Engineer: The target is an ArnR1-like winged helix-turn-helix domain-containing protein from Thermoproteaceae.

Target sequence: MNDWKPPPTSLHALVRLLTVIEEFTRLHGRGPYTRELLSQLRSWGYGEGLLSLAWGLGLVERYDDYCNGRGGRVCRFNRLSERGREFLRSYGELLRLLSQQ

Starting minibinder: NRKEIIFLLRQIKADLGILRILIMLSRWLVEEFLENGARTASQEEIEALVDILEELADEIIETVEEIARKLRQVKEKARE

This is the structural model for those sequences.
């Protein structure tokens, strides 16, 4: 039996969620589905409330686009908003400053 | 002496940079929540936000305490 590591803090989990959305989008050329994000959150020990908070804070936005390129069928995806990218950038600068100490 | 004071002041400058970002992130989250999320937020969303703000507040407190300690060291070195 694997010992469970303590779950990350809520701040760490939020940052990790935003990072996953950014990386997924870069790798796949589309944003992740909500179900893909919820699966990831569950693997970290988090529920849907964190994603819902990210939506409410305007850090993550949902958008519609064609599924698999087929016309007429529309799916909903998630991406970082401009504010979400700014949040990650600022947090990254914080980590950089902390590592210089 | 003077070299030690300059070194401490450079460290304080870095700590102030950290403090600025922590305050900016905290203010950002509160402002966005009040503007958009507060009317419809679930209890779970509120609890997650509070947890995040408490972590940031703890980091702010620690940073301010570091600055205060370094300022006391500067004062002591200035008296030598």
């Amino acid at each position: 039996m694997n010992d469970w590591k303590p779950p990350p803090t809520s701040l760490h989990a939020l940052v990790r969620l935003l990072t996953v959305i950014e990386e997924f989008t870069r790798l796949h050329g589309r944003g992740p589905y909500t179900r893909e994000l919820l699966s990831q959150l569950r693997s970290w020990g988090y529920g849907e409330g964190l994603l819902s908070l990210a939506w409410g804070l305007g850090l993550v936005e949902r958008y519609d686009d064609y599924c698999n390129g087929r016309g007429g069928r529309v799916c909903r995806f998630n991406r970082l908003s401009e504010r979400g990218r700014e949040f990650l950038r600022s947090y990254g600068e914080l980590l950089r400053l902390l590592s210089q100490q | 002496n003077r070299k030690e004071i300059i070194f401490l002041l450079r460290q304080i400058k870095a700590d102030l940079g950290i403090l600025r970002i922590l305050i900016m992130l905290s203010r950002w989250l509160v402002e966005e929540f009040l503007e958009n999320g507060a009317r419809t937020a679930s209890q779970e969303e509120i609890e997650a936000l509070v947890d995040i703000l408490e972590e940031l507040a703890d980091e702010i407190i620690e940073t301010v305490e570091e600055i205060a300690r370094k300022l006391r060291q500067v004062k002591e070195k200035a008296r030598e």

Analyst: All structures and binding effects here are computed predictions, not measurements.

Engineer: Is the binder mutation I18F predicted to be enhancing, neutral or detrimental for affinity?

Analyst: Strongly detrimental. Ile18, on the binder's first helix, rests against the target's Leu97 and Leu98. With phenylalanine there is no reliable pose, perhaps because the larger, rigid ring fits poorly against those leucines.

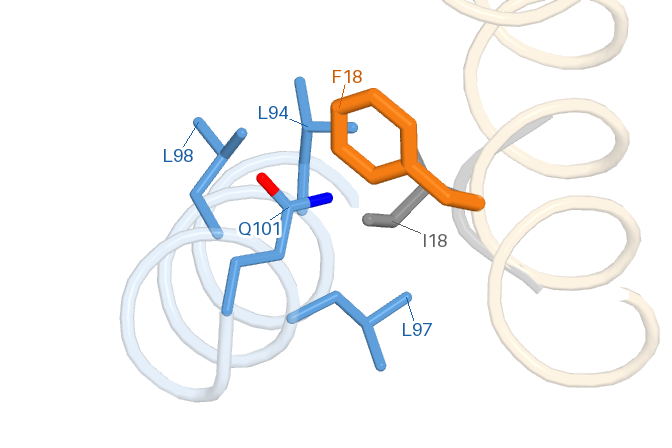
I18F beside target Leu94, Leu97 and Leu98, with the old side chain gray, the new one orange and target residues blue. Throughout, dashed lines are the polar contacts of just the one model drawn; only those that persist from model to model count as bonds in the text.

Engineer: Is the W28M mutant expected to bind more poorly than the parent?

Analyst: Yes, far more poorly. Trp28, on the first helix, lies against the target's Arg83, Glu86 and Phe87, and the mutant cannot be placed with confidence. This parent may depend on the ring's broad surface.

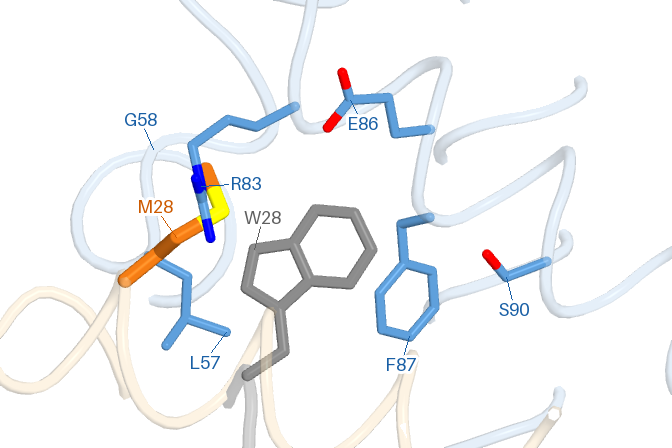
W28M laid onto the parent's pose, near target Arg83, Glu86 and Phe87.

Engineer: What is the predicted effect of A48L on binding?

Analyst: Strongly positive. Ala48, on the second helix, only grazes the target's Ser10 and Leu53. Leucine reaches target Tyr46, Gly49 and Leu50, probably filling space that a methyl group leaves open. The binder's Asp51 also gains a hydrogen bond to target Ser10, and its Glu55 gains one to that serine's backbone. This mutant becomes the parent.

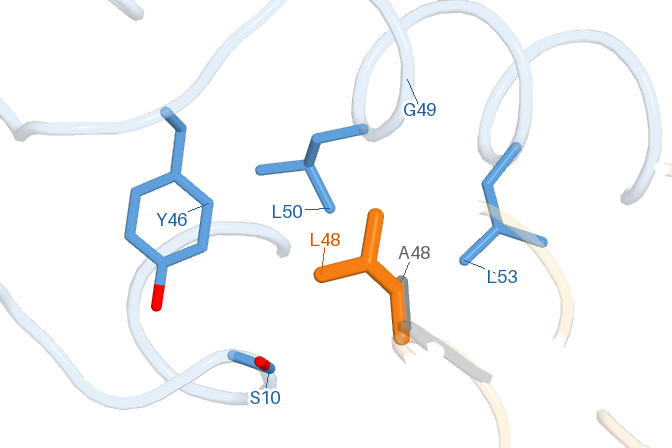
A48L with target Ser10, Tyr46, Gly49, Leu50 and Leu53.

Engineer: How would you classify the modelled effect of E32D on affinity?

Analyst: Highly detrimental. Glu32, on the first helix, touches target Leu57 and forms a salt bridge with target Arg83. Aspartate keeps the charge on a shorter side chain and may position it badly, but there is no trustworthy pose to confirm that.

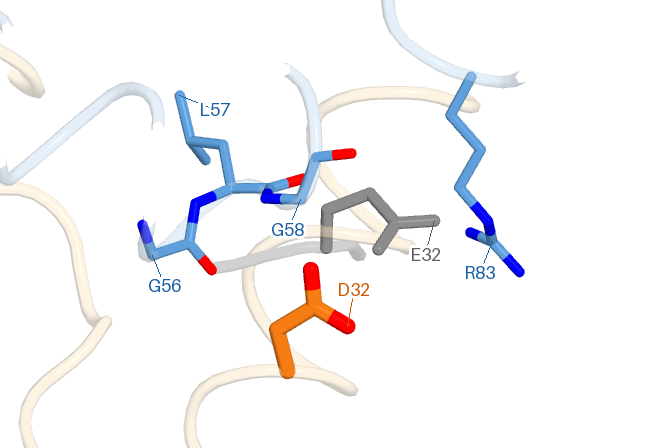
E32D laid onto the parent's pose, near target Leu57 and Arg83.

Engineer: On the parent carrying Leu48, is W28M predicted to give a poorer binder?

Analyst: No, a better one, and it is carried forward. Like tryptophan, Met28 contacts the target's Arg83, Glu86 and Phe87, and its backbone adds a hydrogen bond to that arginine. Only A48L separates this from the earlier W28M mutant, so firmer anchoring of the second helix may be what lets methionine work here.

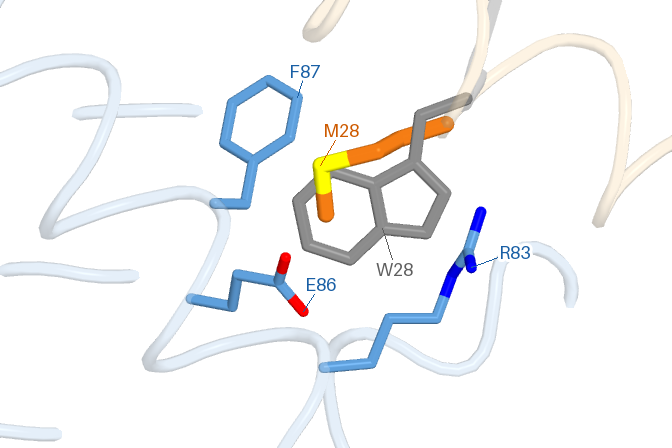
W28M with target Arg83, Glu86 and Phe87.

Engineer: What does N36Y do to computed binding?

Analyst: Neutral. Asn36, at the end of the first helix, only brushes target Gly56, and tyrosine does the same. The ring finds no further surface to cover, and the parent keeps asparagine.

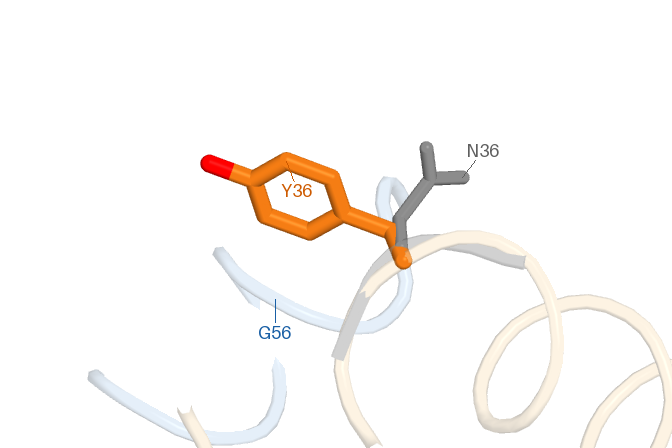
N36Y beside target Gly56.

Engineer: Does I52H enhance predicted affinity, leave it alone or reduce it?

Analyst: It reduces it sharply. Ile52, on the second helix, nestles against the target's Ser10, Leu11 and Leu14. The histidine mutant has no dependable pose, and a polar ring plausibly suits those leucines less well than a branched hydrocarbon does.

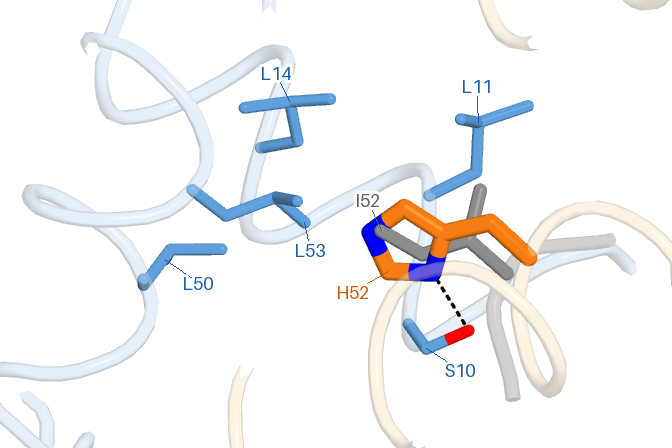
I52H with target Ser10, Leu11 and Leu14.

Engineer: Is L25Y/F33N modelled as a weaker binder than the parent?

Analyst: Yes, much weaker. On the parent's first helix, Leu25 meets target Phe87 and Tyr91, while Phe33 meets target Leu53 and Leu57. In the mutant the pose shifts: Tyr25 sits against target Leu53, Gly56 and Leu57, and Asn33 has no lasting contact. Binder Ile18 leaves target Leu94, Leu97 and Leu98 for Phe87.

New contacts appear, including a salt bridge from binder Arg10 to target Glu93, but apparently do not make up for the disturbed hydrophobic packing. Either mutation, or both, could be responsible.

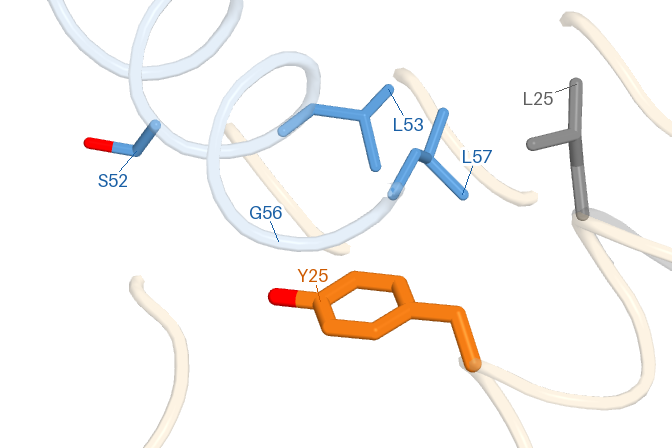
L25Y with the old binder laid onto the new pose, near target Leu53, Gly56 and Leu57.

Engineer: What effect is A14N/E32G expected to have on binding?

Analyst: Positive, and this becomes the parent. On the first helix, Ala14 has no stable partner, whereas Asn14 hydrogen-bonds to the backbone of target Leu97. Gly32 gives up the salt bridge to target Arg83 and only skims that region, while binder Asn36 settles against target Gly56.

Neither mutation can be credited alone. The salt bridge from position 32 is dispensable in this setting, though, so its loss may not be the whole explanation for E32D.

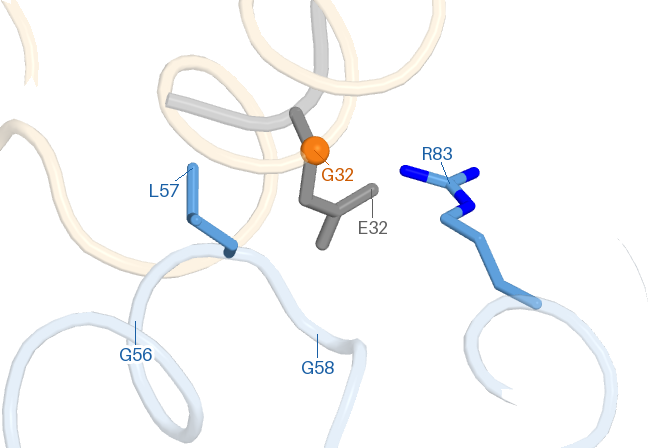
E32G with target Gly56, Leu57 and Arg83.

Engineer: Is N14H enhancing, neutral or detrimental for computed affinity?

Analyst: Neutral, so Asn14 stays. Histidine preserves the hydrogen bond to the backbone of target Leu97 and also leans on that residue, while binder Ile18 loses contact with target Leu94. The gain and loss may offset each other.

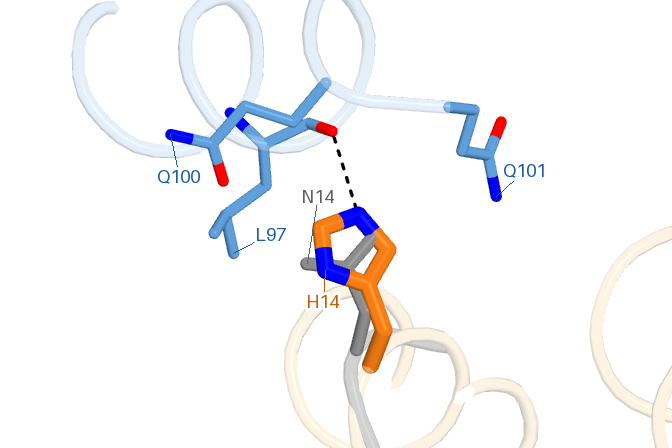
N14H with target Leu97, Gln100 and Gln101.

Engineer: Should we expect L29R/F33M to bind less well than the parent?

Analyst: Yes, far less well. On the first helix, Leu29 contacts target Leu57 and Phe87, and Phe33 covers target Leu53 and Leu57. No convincing pose emerges for the mutant. Putting a charge into this hydrophobic patch could be costly, as could removing the ring, but the two effects cannot be separated.

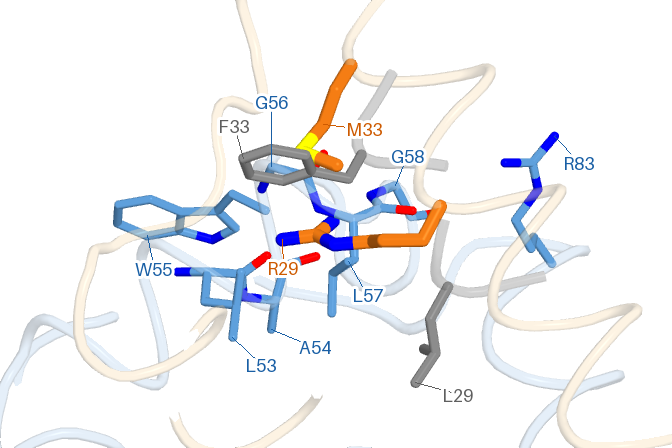
L29R/F33M laid onto the parent's pose, near target Leu53, Leu57 and Arg83.

Engineer: How does I21L/I52W affect predicted binding?

Analyst: Negatively. On the first helix, Leu21 keeps isoleucine's contacts with target Glu93 and Leu94 and adds Ser90 and Leu97. On the second, Trp52 retains target Ser10, Leu11 and Leu14, reaches Leu50 and Leu53, and hydrogen-bonds to the serine's backbone.

Meanwhile, binder Leu48 trades target Gly49 for Leu53, binder Phe33 loses that leucine, and binder Glu44 loses that glycine. The bulky tryptophan may displace its neighbours, although I21L could share the blame.

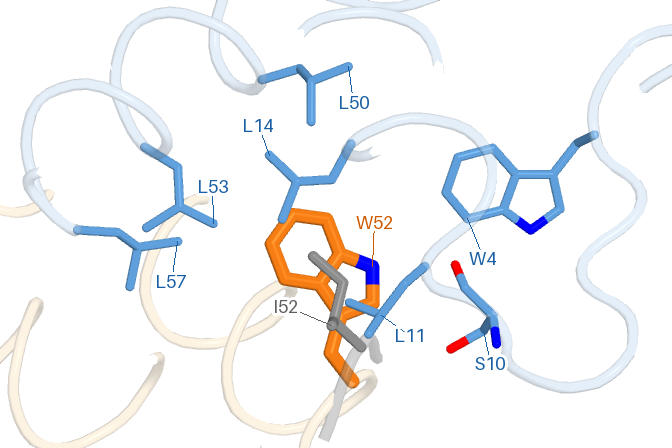
I52W with target Ser10, Leu11, Leu14, Leu50 and Leu53.

Engineer: How would you class N14M for modelled affinity?

Analyst: Neutral, and the parent is unchanged. Methionine loses asparagine's hydrogen bond to the backbone of target Leu97 and rests on target Gln100 instead, which seems an even exchange.

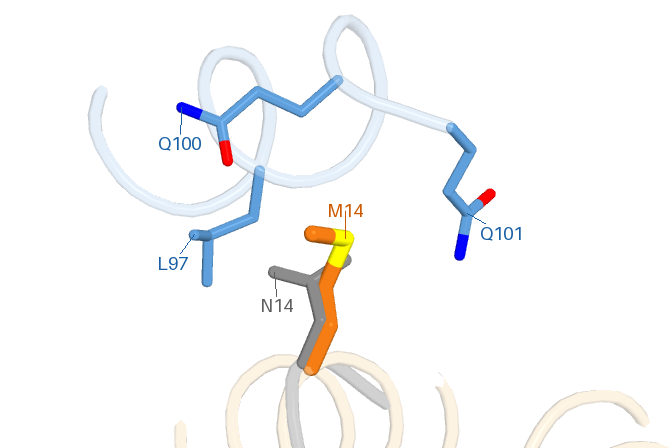
N14M with target Leu97, Gln100 and Gln101.

Engineer: Is the L56W mutant predicted to be a poorer binder than the parent?

Analyst: Yes, poorer. Leu56, on the second helix, touches target Leu11. Tryptophan keeps that contact and extends to target Phe87 and Tyr91, so the contacts alone do not explain the decline. The large ring may be awkward to accommodate.

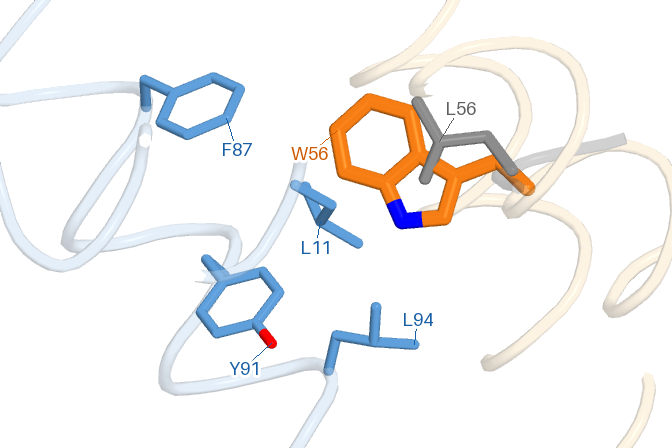
L56W with target Leu11, Phe87 and Tyr91.

Engineer: What is the expected effect of N14L on binding?

Analyst: Neutral, so it is not kept. Leucine replaces the hydrogen bond with packing against the target's Leu97, Gln100 and Gln101. Since asparagine, histidine, methionine and leucine fare alike, this position appears not to require that bond.

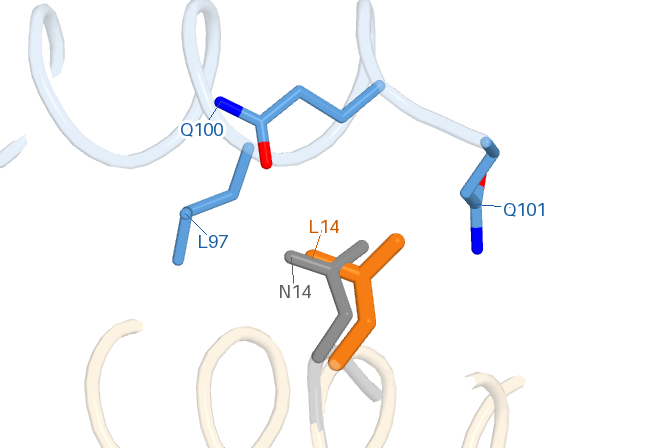
N14L with target Leu97, Gln100 and Gln101.

Engineer: Is N36M/E66Q enhancing, neutral or detrimental for predicted affinity?

Analyst: Neutral, and the parent stands. Met36 lies against target Gly56 as asparagine does. On the second helix, Glu66 hardly reaches target Gln101, and Gln66 has no persistent contact.

Elsewhere, binder Ile21 gains target Ser90, binder Leu29 and Phe33 lose target Leu57 and Leu53 respectively, and binder Gly37 loses its backbone hydrogen bond with target Gly56. These changes have little net effect in the prediction.

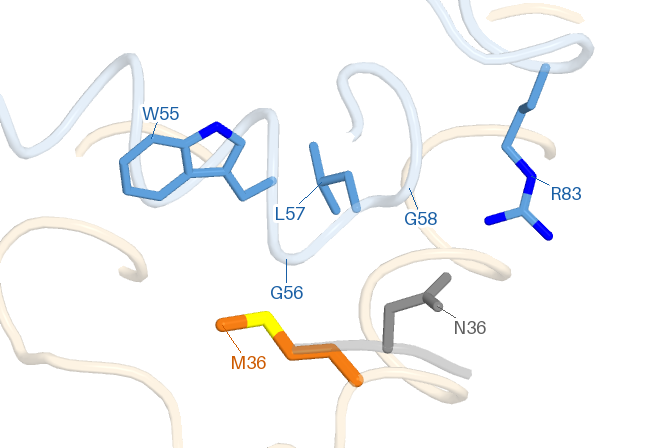
N36M with target Trp55, Gly56 and Leu57.

Engineer: Which design ranks best overall?

Analyst: The one carrying A14N/W28M/E32G/A48L. It has a confidently modelled interface and is predicted to bind far better than the start.

Its sequence: NRKEIIFLLRQIKNDLGILRILIMLSRMLVEGFLENGARTASQEEIELLVDILEELADEIIETVEEIARKLRQVKEKARE

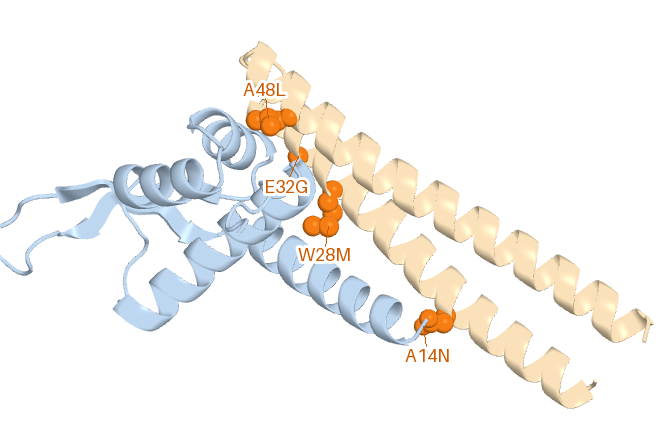
The whole final complex, with the target pale blue, the binder pale orange and side chains that differ from the start as orange spheres.

Engineer: What does this target want from a binder?

Analyst: The predictions favor a hydrophobic face spread over two helices. On the binder's first helix, Ile18, Ile21 and Leu22 cover the target's surface around Leu94, while binder Leu25, Met28, Leu29 and Phe33 span target Tyr91, Phe87, Leu57 and Leu53. On the second, leucine at 48 gives the largest gain, beside target Gly49 and Leu50, and medium-sized aliphatic side chains at 52 and 56 suit target Leu11. Methionine at 28 is favored over tryptophan only with Leu48 present.

Polar contacts border that face. Binder Asp15, Glu45 and Glu55 hydrogen-bond to target Gln101, Ser52 and Thr9 respectively, and binder Glu35 forms a salt bridge with target Arg83, though no mutant changes those binder residues. Binder positions 14 and 36 accept varied chemistry, and 32 accepts glycine, at least alongside the changes at 14.

The predictions argue against Phe18, Asp32, His52 and Trp56 in the binder, and against the pairs L25Y/F33N, L29R/F33M and I21L/I52W. They favor keeping the central face nonpolar and its aliphatic positions free of bulky rings.